Target: Nucleotidyl transferase domain-containing protein, from Pseudomonadota

Target sequence: MIERAIVLAAGFGKRVLPLTNTTPKPLLKINKVSLLANTLNFLKKFGVKHFAINTHHLGEQIENFAETNKGIYDIKIFKEKEILGTGGGIRNALSFFLDKPFISINSDTIWSDEYLSPLKNLYKNFTKFNANSGLLMIKRENSFDETLKGDFTIKSDPFLFRQAGDTNNLIFTGCQIINPILLKDKKNENFSIQPVWDEAIADKKMVGEVAQNIFYHVTDLNIYEKLKKLDLIR

Starting minibinder sequence: SLPSLSNEELEKLYPKVVSGQANESAVRIYNIAMAAGERQSPSALAYQDDDLEFLATMRRIYDGASEEEQREVEAVLERD

A model of the two together, with the target as the first chain:
Amino acid sequence: MIERAIVLAAGFGKRVLPLTNTTPKPLLKINKVSLLANTLNFLKKFGVKHFAINTHHLGEQIENFAETNKGIYDIKIFKEKEILGTGGGIRNALSFFLDKPFISINSDTIWSDEYLSPLKNLYKNFTKFNANSGLLMIKRENSFDETLKGDFTIKSDPFLFRQAGDTNNLIFTGCQIINPILLKDKKNENFSIQPVWDEAIADKKMVGEVAQNIFYHVTDLNIYEKLKKLDLIR
Amino acid sequence: SLPSLSNEELEKLYPKVVSGQANESAVRIYNIAMAAGERQSPSALAYQDDDLEFLATMRRIYDGASEEEQREVEAVLERD
Repeated sequence: MIERAIVLAAGFGKRVLPLTNTTPKPLLKINKVSLLANTLNFLKKFGVKHFAINTHHLGEQIENFAETNKGIYDIKIFKEKEILGTGGGIRNALSFFLDKPFISINSDTIWSDEYLSPLKNLYKNFTKFNANSGLLMIKRENSFDETLKGDFTIKSDPFLFRQAGDTNNLIFTGCQIINPILLKDKKNENFSIQPVWDEAIADKKMVGEVAQNIFYHVTDLNIYEKLKKLDLIR
Repeated sequence: SLPSLSNEELEKLYPKVVSGQANESAVRIYNIAMAAGERQSPSALAYQDDDLEFLATMRRIYDGASEEEQREVEAVLERD
């Protein structure tokens, strides 16, 4: 069972300006609950016990959140002096995962119980197929934000592929399972996880699981204002 | 032209622009990079990587700018 996760919280949140000038995007709220708290609660329900959070932009506020809530969540903060990107940020925290598969999750998806069963199935397939990367996916047509592009396709269940152009029908939700082996030998301080995914695809070590629910992602300020009017976090 | 800026240096422009503490040259580079990102369809997978691409775009604009504009941008960085 996966007991450790990283929540990615280091971004500028440029598309949600001006709100993110004074509040980091993970601390923006839906129904009085921060995106970060909702994400941590989802991971707790899945069984995660120990949390890494990387920080950069307005990171002191996220550190204060962690301190205020240390009776609820066991959080280790990884302060980043510069933007490291998805790959760099996860690699910077890699020792936290004790050489075991772990979850990396974005906080700007509104996580719900509907993702629990698909995530369990993802982990089952990750193990069964000896994968190094597993992505929790959604069908593009189920995205609340209709402007989001598809990121992947599945040609031979459960293996993920990327096609050129705008022909992919699955959106990455922001939740993934990673074997630390993918990142142990990376030397660049800042990099995207995407080339690492391309390596896993080429080796047939990348699986996906498609959830069937509506995907609510805080893309930009306009979407955020619409999402606040919905009753999504209770 | 002047030497290129590191990601760390380019990052220092972001809070100054958004807080209104930057000059017209820094704002211009920021605005062009923002507009370039807005023309691309957003992707959930590009969350923090959007920031890396944004910095890369600002670098390209800075590297192609006049020495006068480059010096004005450097002046913003020296105000820490």

All structures and binding outcomes described here were predicted by computation, and none was measured.

## Variant 1: D49H

Binder D49, in helix 3, hydrogen-bonded to target S192 and to both the side chain and backbone of T86. With D49H, the predicted interaction lost strength against the starting design, which remained the parent. Histidine kept the bond to S192 but lost T86, suggesting that a compact carboxylate suited this hydroxyl-lined site better than a ring.

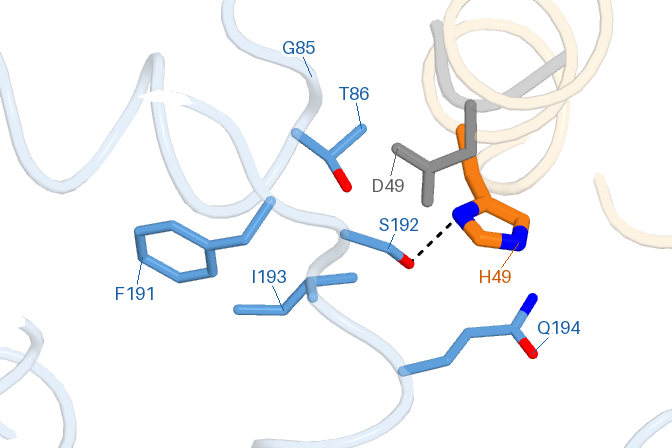
D49H, with the old side chain gray, the new one orange and target residues blue, including T86 and S192. Each close-up shows one of several predicted models, with close polar atoms joined by dashes; the description keeps to bonds found in a majority of the models.

## Variant 2: N7D

Binder N7, in helix 1, only grazed target E82 and N190. N7D was expected to weaken the complex. Aspartate retained just the marginal contact with N190, and binder L52 lost its packing against target F191. The substitution changed charge with little change in size, so repulsion from E82 was a plausible cause.

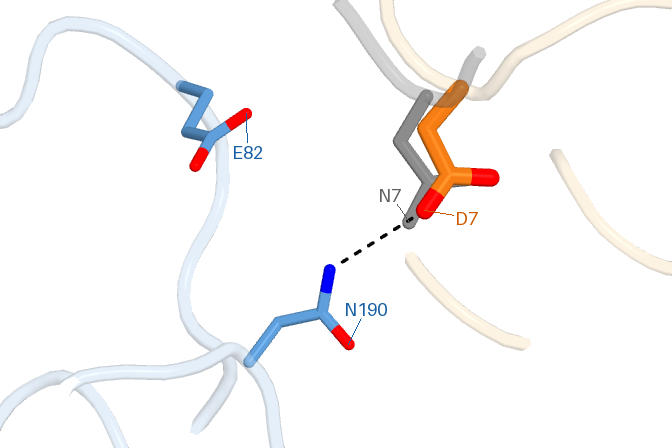
N7D beside target E82 and N190.

## Variant 3: Y47D

Binder Y47, in helix 3, rested against target K25. The modelled interaction benefited from Y47D, and this variant became the parent. Aspartate formed a salt bridge with K25. That pairing apparently outweighed both the nearby negative charge of target D108 and the loss of a salt bridge between binder D50 and target R15.

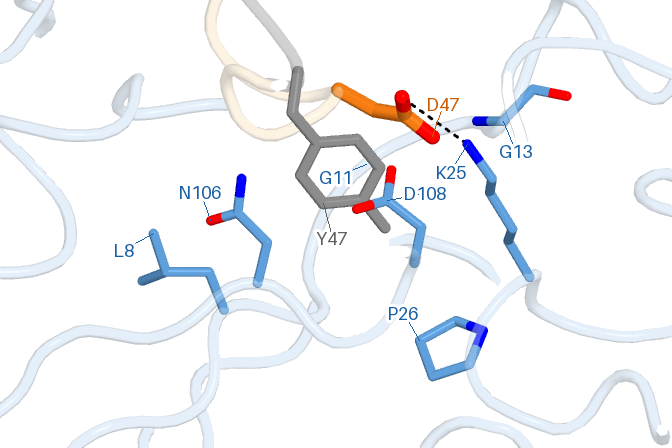
Y47D among target residues including K25, N106 and D108.

## Variant 4: A44K

Binder A44, in the loop before helix 3, lay against target F215 and H217, and its backbone hydrogen-bonded to N106. The A44K variant kept the parent's predicted strength and was not carried forward. Lysine preserved the backbone bond but left the two rings for target L148 and I171, adding a salt bridge to D151 and a hydrogen bond to the K149 backbone. Gains and losses may have cancelled.

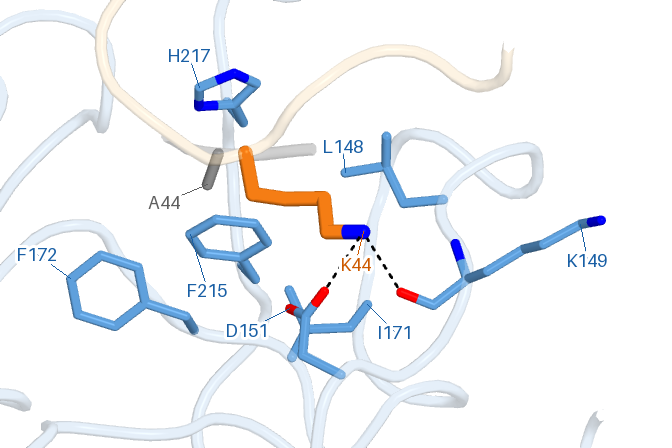
A44K with target L148, K149, D151, I171, F215 and H217.

## Variant 5: D51E

Binder D51, in helix 3, formed a salt bridge with target K14, hydrogen-bonded to the F12 backbone and touched F12 and I83. D51E was predicted to weaken the complex. Glutamate kept all these interactions and added packing against target G11 and K14, so the contacts did not explain the result. The longer, more flexible side chain may have been costlier to hold in place.

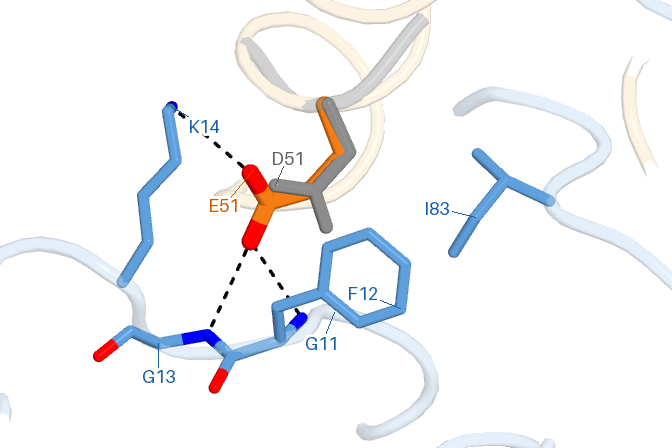
D51E near target G11, F12, K14 and I83.

## Variant 6: Q48L

Binder Q48, in helix 3, sat against target A10, G11 and G85. The computed interaction was essentially unaffected by Q48L, and the parent stayed. Leucine instead met target T86, F172 and W197. Binder A44 lost target F215 and H217, while binder D47 switched its salt bridge from target K25 to R15. This rearrangement may have offset the new hydrophobic packing.

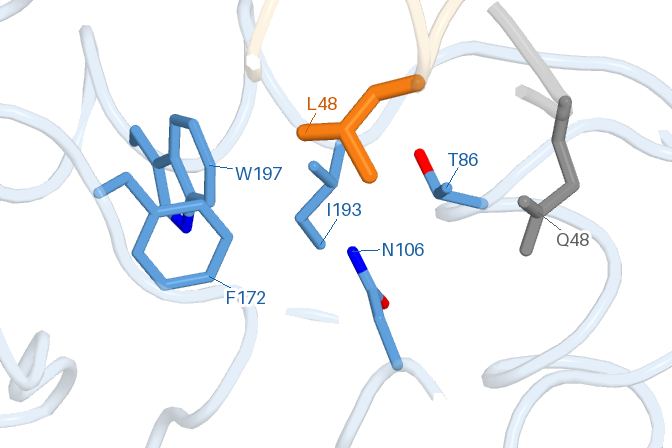
Q48L, with the old binder laid onto the new pose, near target T86, F172 and W197.

## Variant 7: L45G

Binder loop residue L45 contacted target F172, Q194 and W197. The L45G variant held about the parent's predicted strength and was not adopted. Glycine made only faint contact with target T86, N106 and H217, while binder P42 gained a backbone hydrogen bond with target K149. The leucine's packing seemed to contribute little overall.

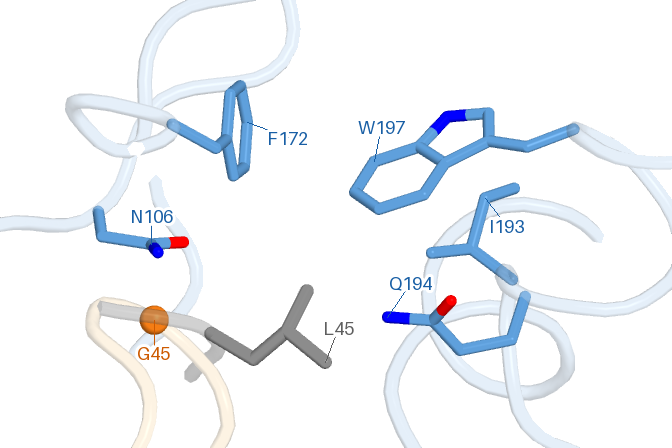
L45G with target N106, F172, Q194 and W197.

## Variant 8: S43T

In the parent, binder loop residue S43 just brushed target L148, D151 and H217. S43T was expected to leave the complex about as stable, and serine was retained. Threonine made the same light contacts, so its extra methyl group probably found little to bury against.

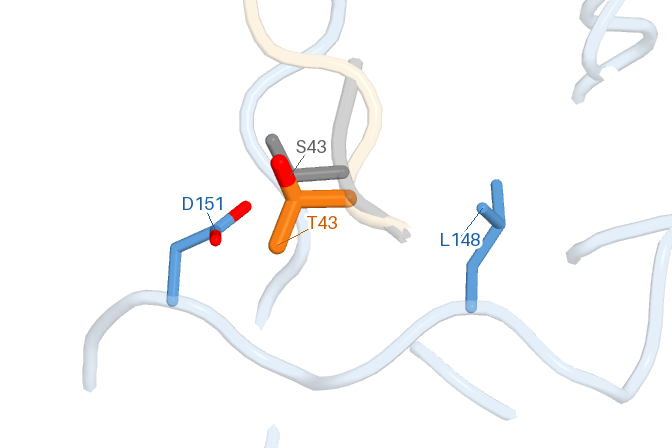
S43T beside target L148 and D151.

## Variant 9: S43N

S43N replaced the same binder serine, at the fringe of target L148, D151 and H217. The predicted interaction was again largely unaffected, and the parent stood. Asparagine engaged these residues no more closely, although binder D50 regained its salt bridge with target R15. Small polar side chains appeared interchangeable here.

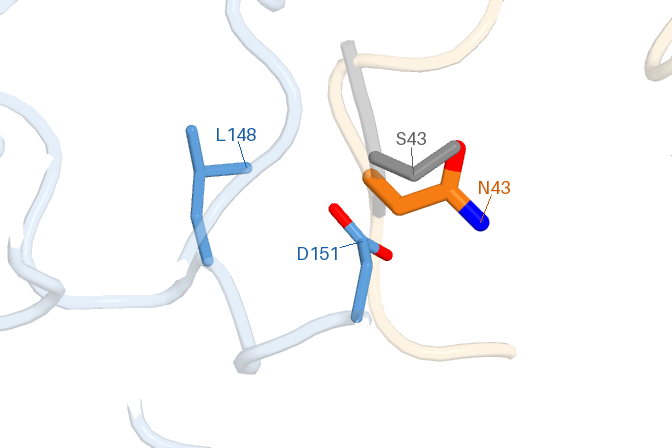
S43N beside target L148 and D151.

## Variant 10: N7F

N7F put an aromatic ring where binder N7 had lightly touched target E82 and N190. The variant roughly matched the parent in computed strength and was not kept. Phenylalanine settled against N190. This tolerance of bulk supported the inference that charge had been the difficulty with aspartate.

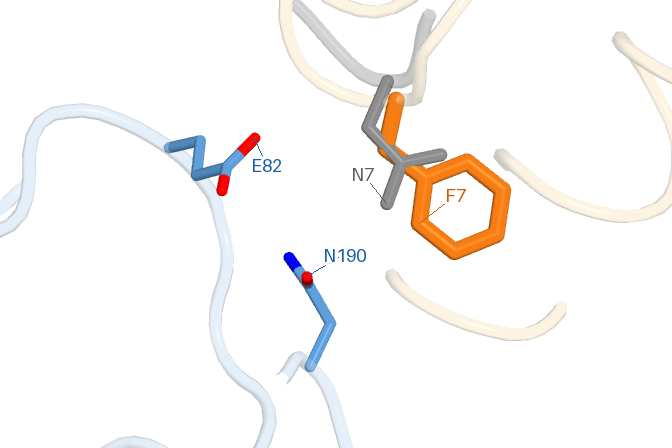
N7F near target E82 and N190.

## Variant 11: E11S

Binder E11, in helix 1, contacted target F12, H56, E82 and I83, hydrogen-bonding to H56 and the I83 backbone, with its carboxylate close to that of E82. E11S was expected to strengthen the complex, making Y47D+E11S the parent.

Serine gave up F12 and H56 but kept the E82 contact and the I83 backbone bond. Binder N7 also gained hydrogen bonds to target E82 and the I83 backbone. The small, neutral side chain likely relieved repulsion and let N7 engage.

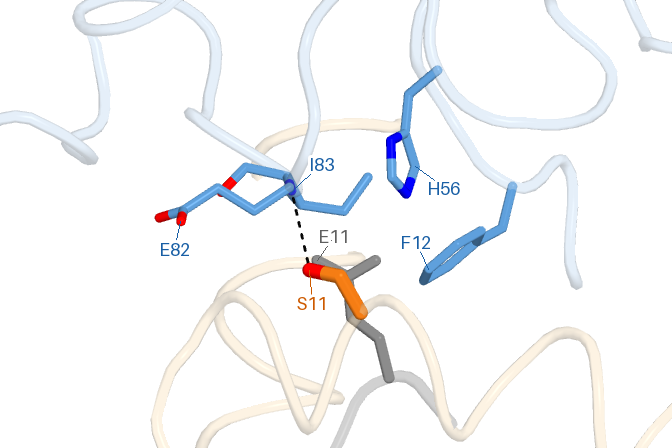
E11S with target F12, H56, E82 and I83.

## Variant 12: M34R

Binder M34, in helix 2, leaned on target K14. The modelled interaction neither benefited nor suffered appreciably from M34R, so methionine stayed. Arginine found no consistent partner, while contacts elsewhere shifted: binder D50 gained a salt bridge to K14, and binder L52 lost target L84 and G85. The methionine contact appeared dispensable.

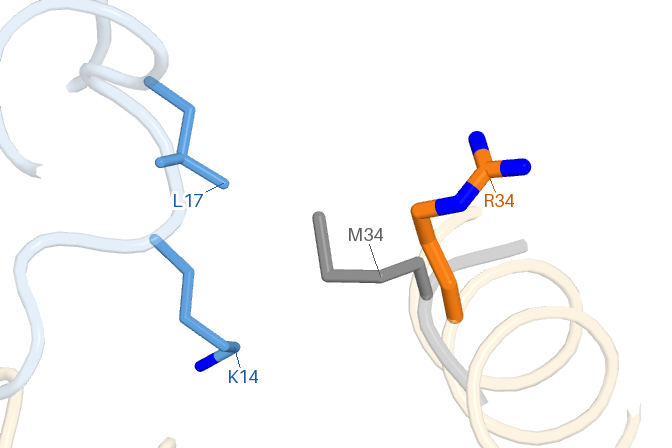
M34R near target K14 and L17.

## Variant 13: V18Q

Binder V18, in helix 1, touched target N21. The V18Q variant retained the parent's predicted strength without replacing it. Glutamine hydrogen-bonded to N21, but that bond may have done little more than replace bonds to water.

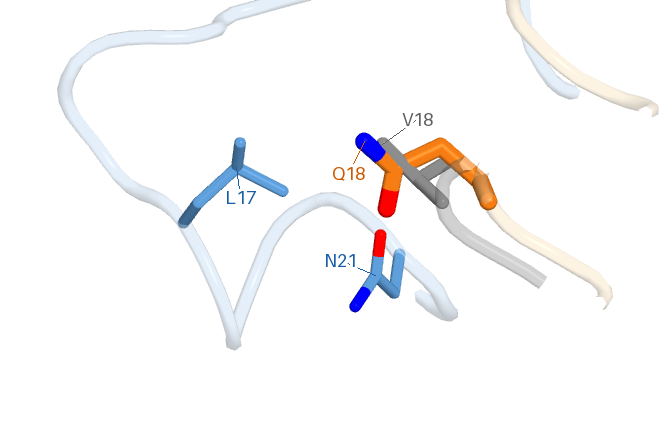
V18Q beside target L17 and N21.

## Variant 14: L45N

In this parent, binder L45 lay against target F172 and W197. L45N was predicted to leave binding about unchanged and was set aside. Asparagine only skimmed those rings and target N106 and Q194. As with glycine, losing the hydrophobic contact seemed to cost little.

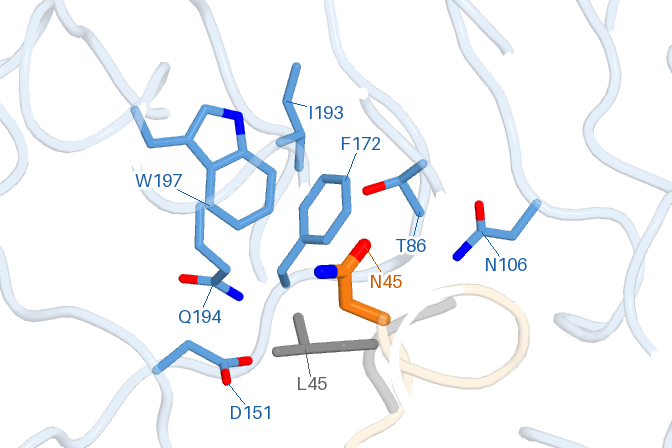
L45N among target residues including N106, F172, Q194 and W197.

## Variant 15: L45E

L45E introduced a charge where binder L45 had met target F172 and W197. The computed interaction was much the same, and leucine was retained. Glutamate held no lasting contact with the target, further suggesting that the interface did not depend on this side chain.

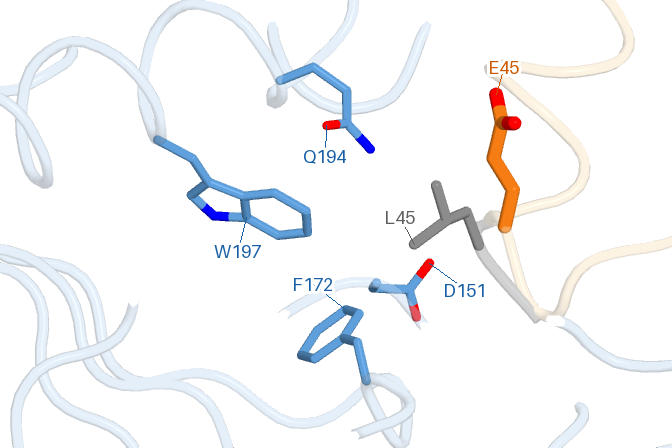
L45E with target D151, F172, Q194 and W197.

## Variant 16: V18L

V18L enlarged the binder valine that rested on target N21. Predicted strength stayed level with the parent, which was kept. Leucine contacted target L17 instead, and changes elsewhere included binder L55 losing target F12. Exchanging one contact for another at this position apparently brought no net advantage.

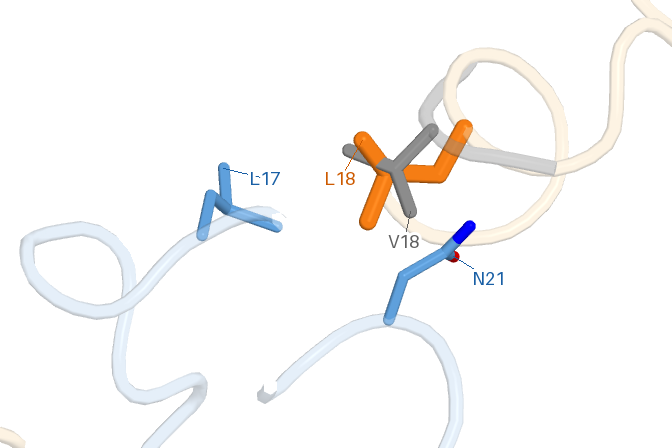
V18L beside target L17 and N21.

## Variant 17: A46S

Binder loop residue A46 made glancing contact with target L8, T86 and N106. A46S was expected to leave the complex essentially unchanged and was not taken forward. Serine remained in loose contact with T86 and N106. Its hydroxyl formed no hydrogen bond to the target, which probably explained the lack of effect.

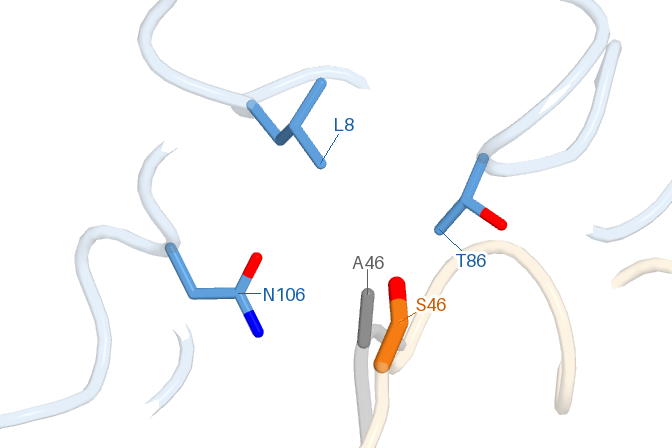
A46S near target L8, T86 and N106.

## The final design and what the predictions favored

The best design was Y47D+E11S, whose predicted binding was far better than that of the starting design and whose interface was modelled with confidence.

Final sequence: SLPSLSNEELSKLYPKVVSGQANESAVRIYNIAMAAGERQSPSALADQDDDLEFLATMRRIYDGASEEEQREVEAVLERD

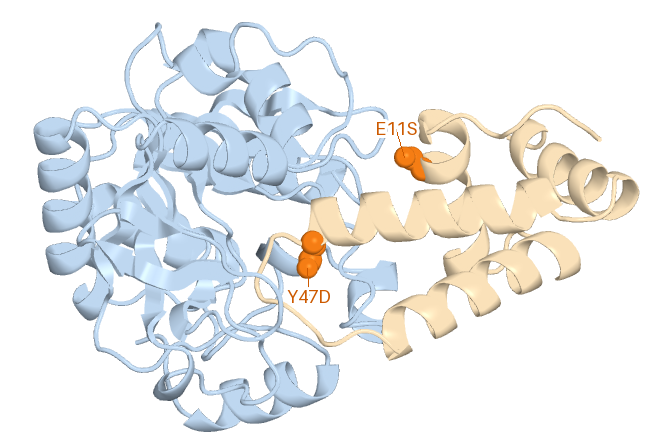
The final complex, with the target pale blue, the binder pale orange and the Y47D+E11S side chains as orange spheres.

The predictions favored short acidic side chains along binder helix 3: D47 paired with target K25, D49 bonded to target T86 and S192, and D51 engaged target K14 and the F12 backbone. In helix 1, they favored neutral residues facing target E82, where binder S11 and N7 both bonded to the target I83 backbone.

Binder Y14, L52, F54 and L55 supplied packing around target F12, K14, I83 and F191, and binder P42 met target T147, L148 and T219, although none of these was varied. Binder positions 18, 34, 43 to 46 and 48 tolerated the substitutions tried without predicted gain, even where new contacts formed.

The choices the predictions disfavored were an acid at binder position 7 or 11 near target E82, tyrosine at 47 or histidine at 49 in place of aspartate, and lengthening the aspartate at 51 to glutamate.